Shaping a Minibinder Against an Archaeal ArsR-Type Protein

The starting design is a helical minibinder of 67 residues, set against a helical patch on an HTH arsR-type domain-containing protein from a Thermoproteota archaeon. All structures and outcomes here come from computer prediction, not from measurement.

Target: MSYHRMHEEEVLKSSTRSIMVKLAKERVYTTVSELEEELSLSKSAVLWHLGLLEARGKLKSRVIAGKRIYYLPEMEFEAILCYLMAYHVRRKIVKLVLKGMRSISSIALELKMSKSTVHRHVSYLLSYGVLKRKRGELLVSKRASVKLPMLLSSRYWSARGLQR

Starting binder: MTREEIKAETLRYYKERRASPEAIEEFVRLLRENLGEEAAEIFRRLVEANPKDPQIAFAAFGFLLSD

Computed backbone of the complex, before any changes:
């Protein structure tokens, strides 16, 4: 099946696709299952619409930690940050690094978690630029630091069930 | 001040770009008085870690106050 070559206005005039873009914008990112539930659509219908939106450059997607997220292309880092920080363990790791903890061992001890579990989550945070290493020590990247207030906005926080 | 009020105030400083040396010292005193010396020291270290853009310290500290 080929995607119809569509004028950008026609894509956005579809009420379903317009709602999907609006949800991705309001929630920073969205997923297939969220769109199925919000719009009462089948998985195949959601995937068809998302395929068209991706083909026309209205949304972009990426697989992170086993889940595909969809977002506005210009909001890619914000979407990745919001997604990674939705899990409380990764939020706690970032907070400890901000407080001055610089090693996986110290973080694992503080959280009473295995080093391997902490290492896995730190690896995601490093891979996507939320954390960085300087002289072997963990730091929150400047890029992530300037975007942390976005996570506290009631609009983003409510949409993801994060604390107010 | 409650923790939530301090969080709101932190984010207000951030949004209003209130990061002059005077604003930073004012905020350090506010933290010391309401949350104690440890909180004030953490914030001061965040300012020192970002000498070219101390506004980042408010963003980072507001995030620390969240759940």
């Amino acid at each position: 099946m080929s995607y119809h070559r569509m004028h950008e206005e026609e894509v956005l005039k579809s009420s379903t696709r317009s709602i999907m873009v609006k949800l991705a914008k309001e929630r920073v990112y969205t997923t297939v299952s969220e769109l199925e539930e919000e719009l009462s659509l089948s998985k195949s219908a959601v995937l068809w619409h998302l395929g068209l939106l991706e083909a026309r450059g209205k949304l972009k997607s990426r697989v992170i930690a086993g889940k595909r997220i969809y977002y506005l292309p210009e909001m890619e880092f914000e979407a990745i940050l919001c997604y990674l920080m939705a899990y409380h363990v990764r939020r706690k790791i970032v907070k400890l690094v901000l407080k001055g903890m610089r090693s996986i061992s110290s973080i694992a001890l503080e959280l009473k978690m295995s080093k391997s579990t902490v290492h896995r989550h730190v690896s995601y945070l490093l891979s996507y630029g939320v954390l960085k290493r300087k002289r072997g020590e963990l730091l929150v990247s400047k890029r992530a630091s300037v975007k942390l207030p976005m996570l506290l906005s009631s609009r983003y926080w409510s949409a993801r069930g994060l604390q107010r | 001040m409650t923790r939530e009020e301090i969080k709101a105030e932190t984010l207000r400083y951030y949004k209003e770009r209130r990061a002059s040396p005077e604003a930073i010292e004012e905020f350090v005193r506010l933290l010391r008085e309401n949350l104690g010396e440890e909180a004030a020291e953490i914030f001061r270290r965040l300012v020192e870690a970002n000498p070219k853009d101390p506004q980042i310290a408010f963003a980072a500290f507001g995030f620390l106050l969240s759940d």

The binder's fourth helix makes most of the contact, placing Ile56, Ala59, Phe63 and Leu64 against the target. Its first helix reaches target Pro149 and Leu152, and its third meets target Lys99. Each trial edits the baseline, the best design so far.

Trial 1 combines I42D and S66M. Binder Ile42 rests against target Lys99, and the backbone of binder Ser66 hydrogen-bonds to target Lys95. Predicted binding drops sharply, and no reliable pose emerges. Aspartate may suit the lysine's hydrocarbon stem poorly, but either edit could be responsible.

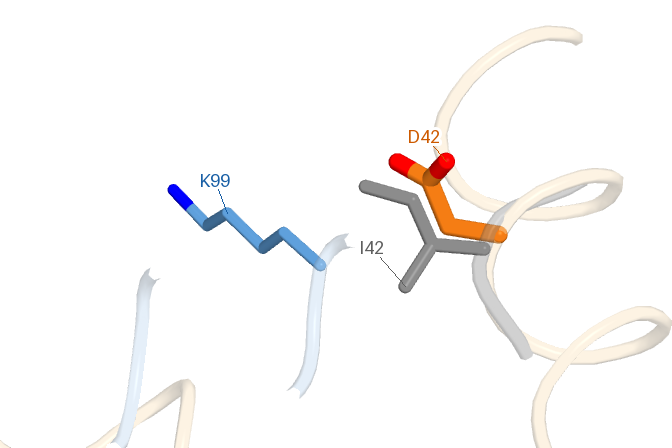
I42D beside target Lys99, overlaid on the baseline pose, with the old side chain gray, the new one orange and target residues blue. These views use one predicted model apiece and draw its polar contacts as dashes; the description keeps to bonds found in a majority of the models.

Trial 2 makes A59I in the fourth helix, where alanine touches target Pro149. Incorporating it is expected to reduce affinity. Isoleucine reaches target Leu148 and Leu152 as well, while binder Phe63 loses target Val94. The branched side chain probably crowds a close fit despite its wider reach.

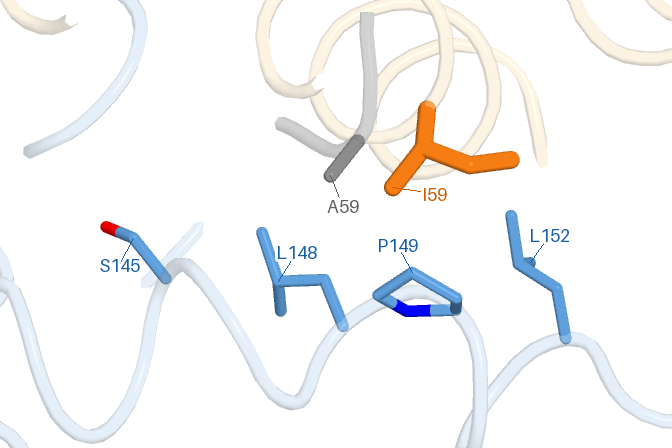
A59I with target Ser145, Leu148, Pro149 and Leu152.

Trial 3 pairs F63W with L64E. Phe63 nestles among target Met85, Arg91, Val94, Lys95, Leu98, Leu148 and Leu151, and Leu64 lies against Lys95, Leu98 and Lys99. The pair produces a large loss in modelled binding, leaving the binder without a dependable placement. Tryptophan may be too bulky, or glutamate too polar, for this largely nonpolar surface.

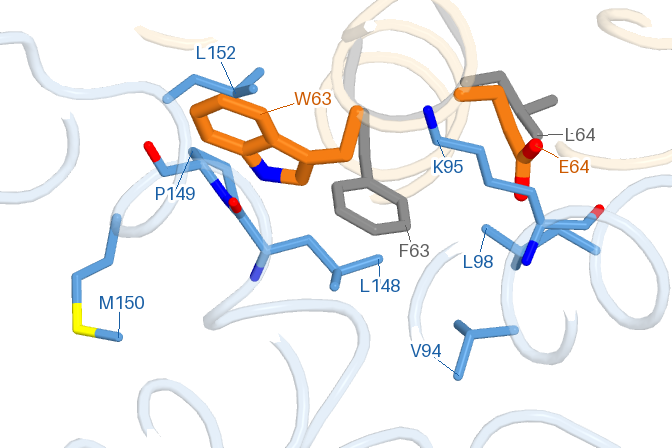
F63W and L64E overlaid on the baseline pose, near target Val94, Lys95, Leu98 and Leu148.

Trial 4 makes G62A at a fourth-helix position that only grazes target Leu152. I'd call it a predicted winner, and it enters the baseline. Alanine still just brushes Leu152, and binder Phe63 loses target Val94, so the contacts do not explain the gain. Alanine favors helices more than glycine does and may steady this one.

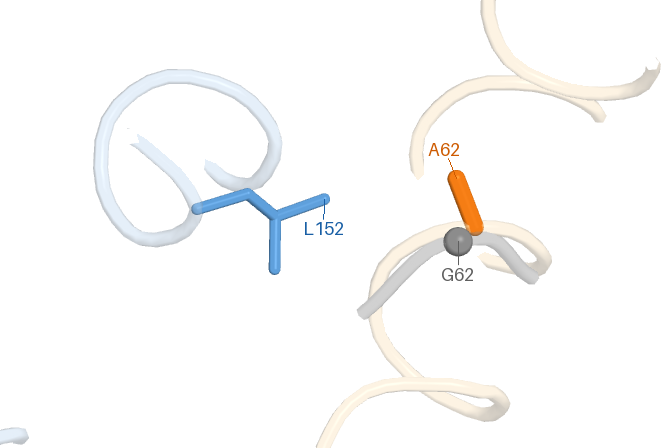
G62A beside target Leu152.

Trial 5 changes the binder's tail with S66R and D67S. Ser66 makes its backbone hydrogen bond to target Lys95, which Asp67 touches lightly. Computed binding falls. The pose shifts, and neither new residue keeps a steady contact. Adding a positive charge and removing a negative one plausibly suits the target's nearby lysines poorly.

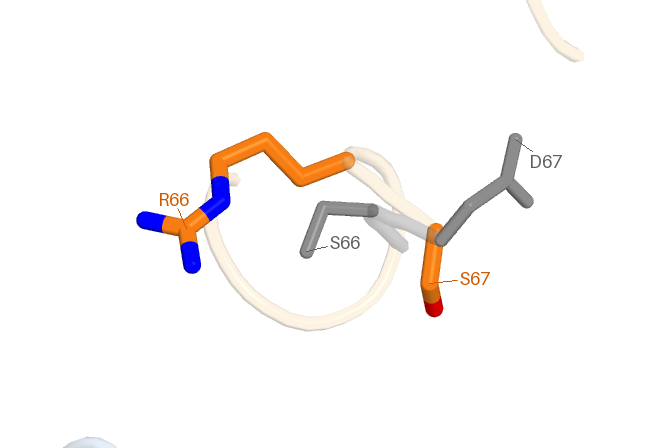
S66R and D67S, with the earlier binder overlaid on the new pose and no target residue close enough to draw.

Trial 6 makes R17G, replacing a binder loop residue that has no lasting contact with the target. The edit is predicted to reduce affinity greatly, and the model finds no trustworthy pose. Interface contacts offer no explanation; glycine may loosen a loop that helps organize the fold.

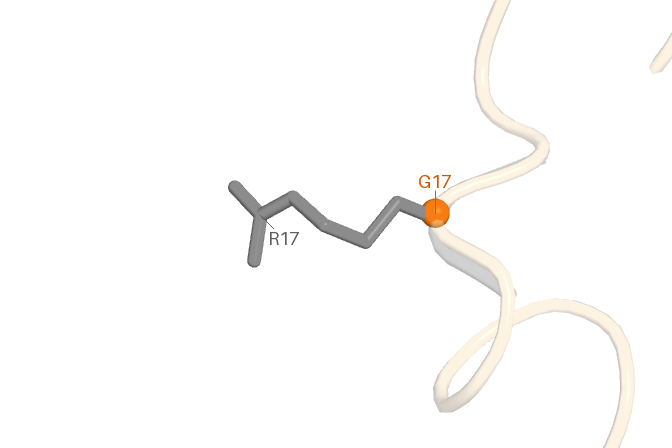
R17G overlaid on the baseline pose, with no target residue close enough to draw.

Trial 7 joins Y14F and I42L. In the baseline, Tyr14 of the first helix touches target Pro149 and hydrogen-bonds to the backbone of Val146, while Ile42 meets target Lys99. Together the edits produce a gain in predicted binding, and both are kept.

Phe14 retains Pro149 without the hydrogen bond, and Leu42 retains Lys99. Binder Leu11 gains target Pro149, and binder Ser66 adds a hydrogen bond to target Lys95, while binder Arg45 loses its bond to the Lys99 backbone. Better nonpolar packing may outweigh the lost bonds, though neither edit can be credited alone.

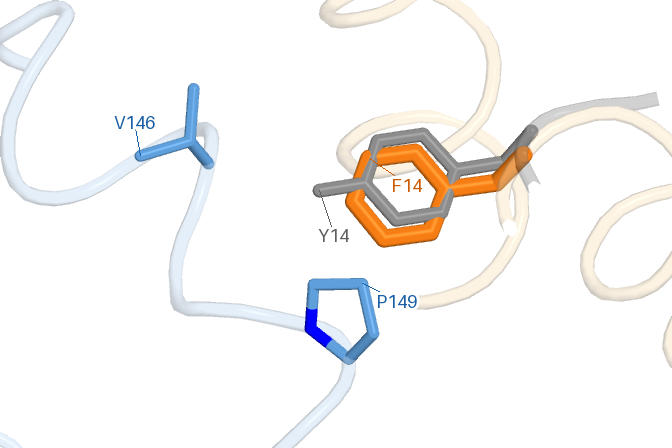
Y14F with target Val146 and Pro149.

Trial 8 makes L42Q and L46I in the third helix. Leu42 leans on target Lys99, and Leu46 skims target Leu98. I'd count the pair a loser for modelled binding. Both contacts persist, leaving the cause unclear. Glutamine may cover the lysine stem less well, or isoleucine may fit the helix less comfortably.

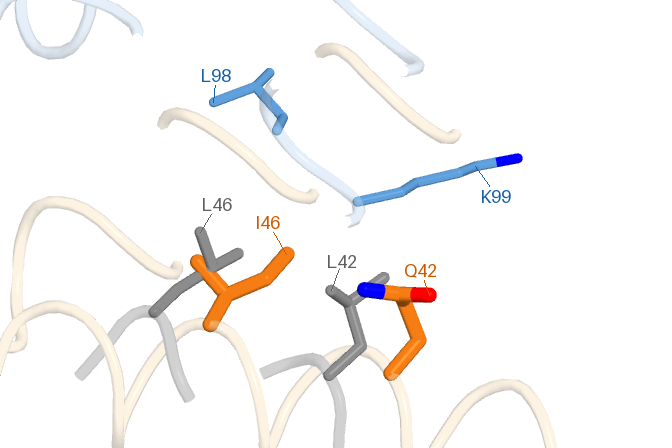
L42Q and L46I with target Leu98 and Lys99.

Trial 9 makes D67K at the binder's last residue, which lightly touches target Arg91 and Lys95. Predicted binding drops steeply, with no convincing pose. Repulsion between the new lysine and those positive residues is a likely cause, consistent with the milder loss when Asp67 was replaced in trial 5.

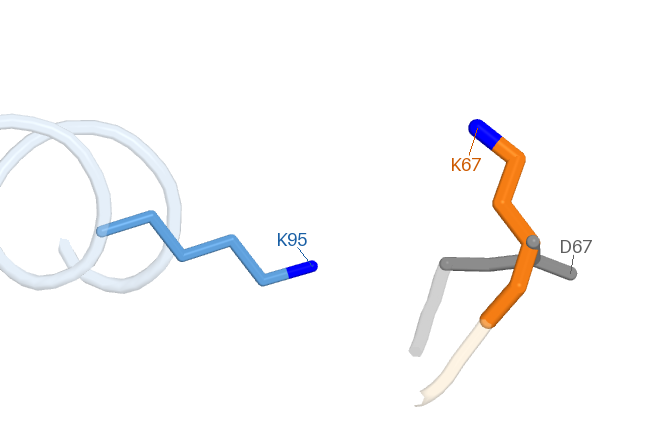
D67K overlaid on the baseline pose beside target Lys95.

Trial 10 combines A60I and L64E in the fourth helix. Ala60 touches target Leu98, and Leu64 covers Lys95, Leu98 and Lys99. Incorporating both is expected to cut affinity severely, and the binder's placement becomes uncertain. L64E has now appeared in two large losses, suggesting that this site prefers nonpolar packing to an opposite charge, but it has never been tested alone.

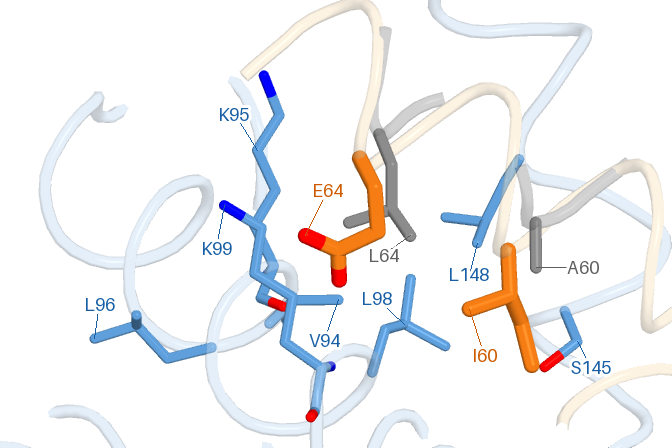
A60I and L64E overlaid on the baseline pose, near target Lys95, Leu98, Lys99 and Ser145.

Trial 11 makes L11I in the first helix, where leucine spans target Pro149 and Leu152. It produces a loss in computed binding. Isoleucine keeps Leu152 but misses Pro149, probably because branching nearer the backbone changes its reach.

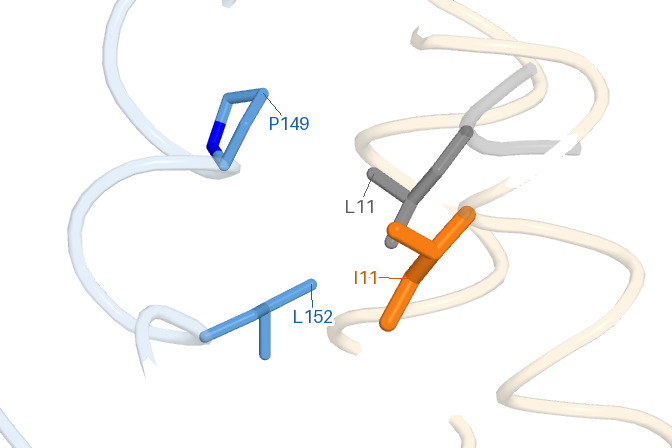
L11I with target Pro149 and Leu152.

Trial 12 makes I56E in the fourth helix, where isoleucine sits against target Lys142 and Val146. I'd call it a heavy loser for predicted binding. Glutamate touches the same residues, but a charge against valine is probably costly, and the nearby lysine does not appear to compensate.

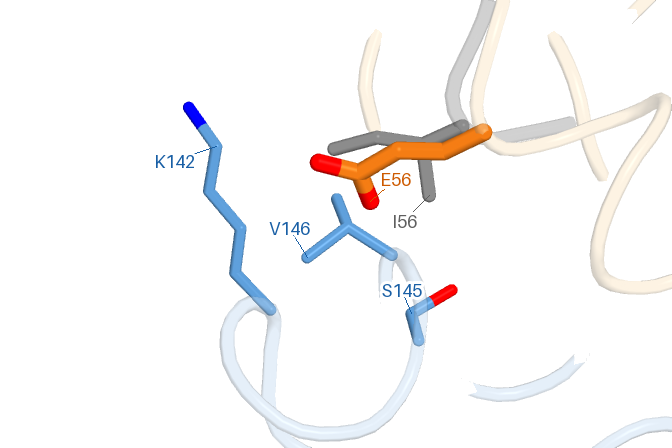
I56E with target Lys142, Ser145 and Val146.

Trial 13 makes S20G in a binder loop, at a position with no steady hold on the target. Modelled binding stays about level, so the baseline stands. Glycine also stays clear of the target. Unlike Arg17, this loop residue appears to have a dispensable side chain.

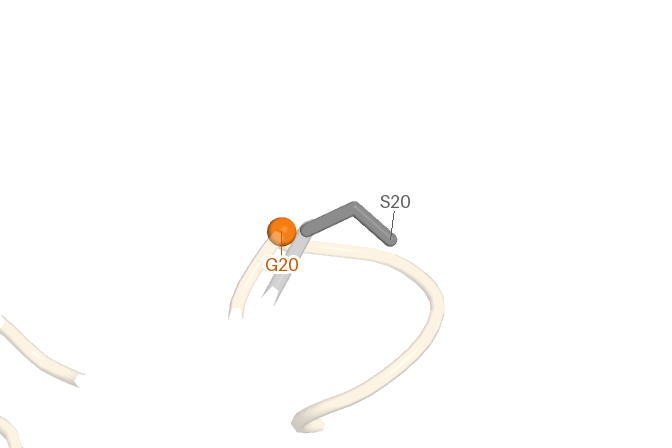
S20G, with no target residue close enough to draw.

Trial 14 makes A60Q, replacing the fourth-helix alanine that touches target Leu98. The edit is predicted to boost affinity and joins the baseline. Glutamine keeps Leu98 and also reaches target Ser145, forming a hydrogen bond with it, while binder Phe63 loses Leu98. The likely advantage is a side chain whose stem can lie along leucine while its amide finds a polar partner.

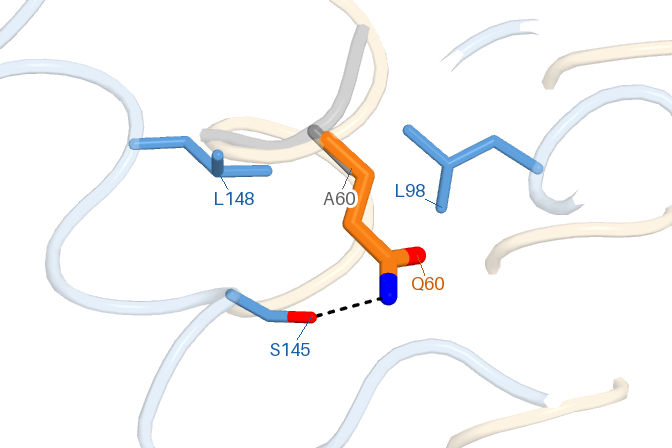
A60Q with target Leu98, Ser145 and Leu148.

Trial 15 makes F63L, at the ring surrounded by target Met85, Arg91, Val94, Lys95, Leu148 and Leu151. It produces essentially no net change in predicted binding and is not kept. Leucine gives up Arg91, Val94 and Leu151 but gains Leu152. Binder Leu11 loses target Leu152, and the backbone of binder Asp67 gains a hydrogen bond to target Arg91. These changes may offset one another, so an aromatic ring seems optional.

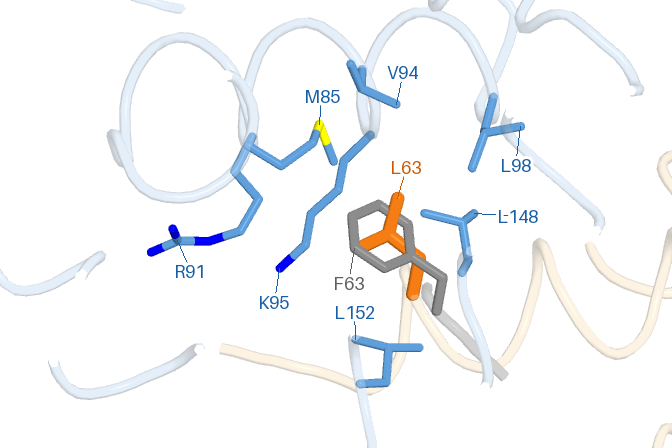
F63L with target Met85, Arg91, Val94, Lys95, Leu148 and Leu152.

Trial 16 makes I56L, again at the position facing target Lys142 and Val146. I'd call it roughly neutral for modelled binding, and Ile56 stays. Leucine keeps both neighbors and adds target Ser145, while binder Leu46 settles against target Leu98. Compared with glutamate, this suggests that nonpolar character matters more here than exact shape.

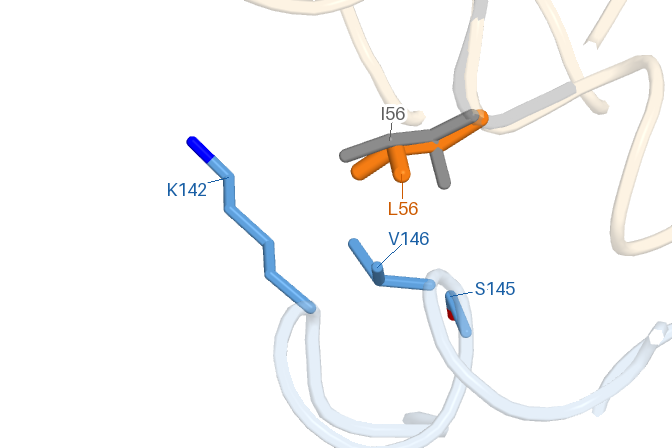
I56L with target Lys142, Ser145 and Val146.

The best design overall carries Y14F, I42L, A60Q and G62A. It is predicted to bind far better than the start, and its modelled interface is confident.

Final binder: MTREEIKAETLRYFKERRASPEAIEEFVRLLRENLGEEAAELFRRLVEANPKDPQIAFAQFAFLLSD

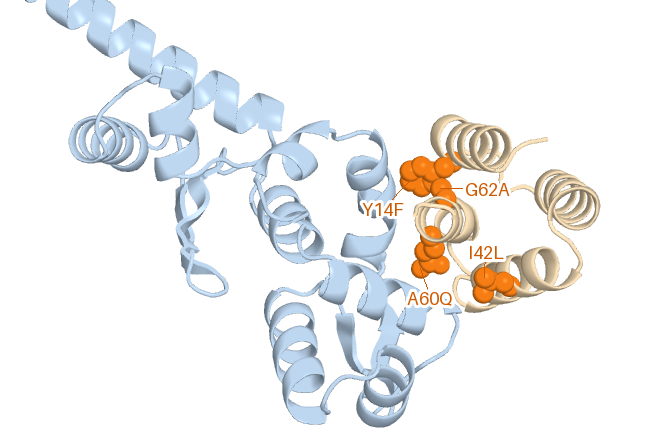
The final complex, with the target pale blue, the binder pale orange and side chains that differ from the start as orange spheres.

Against this target, the predictions favor a mostly nonpolar fourth helix. Phenylalanine or leucine at binder position 63 occupies the site around target Met85, Lys95 and Leu148. Leu64 covers target Leu98 and the neighboring lysines, and isoleucine or leucine at 56 covers target Val146. Small alanines suit 59 and 62, while glutamine at 60 supplies a hydrogen bond to target Ser145. Around this helix, the predictions favor Leu11 against target Pro149 and Leu152, along with Phe14 and Leu42, whose benefit was seen only as a pair. Ser66 and Asp67 are best left near target Lys95.

The predictions disfavor glutamate at binder position 56, isoleucine at 11 or 59, lysine at 67 and glycine at 17. Acidic residues at 42 and 64 are suspect too, although they were tried only alongside other edits. The target's lysines seem to serve largely as packing surfaces, so a nearby positive charge is not reason enough to replace a nonpolar side chain with an acidic one.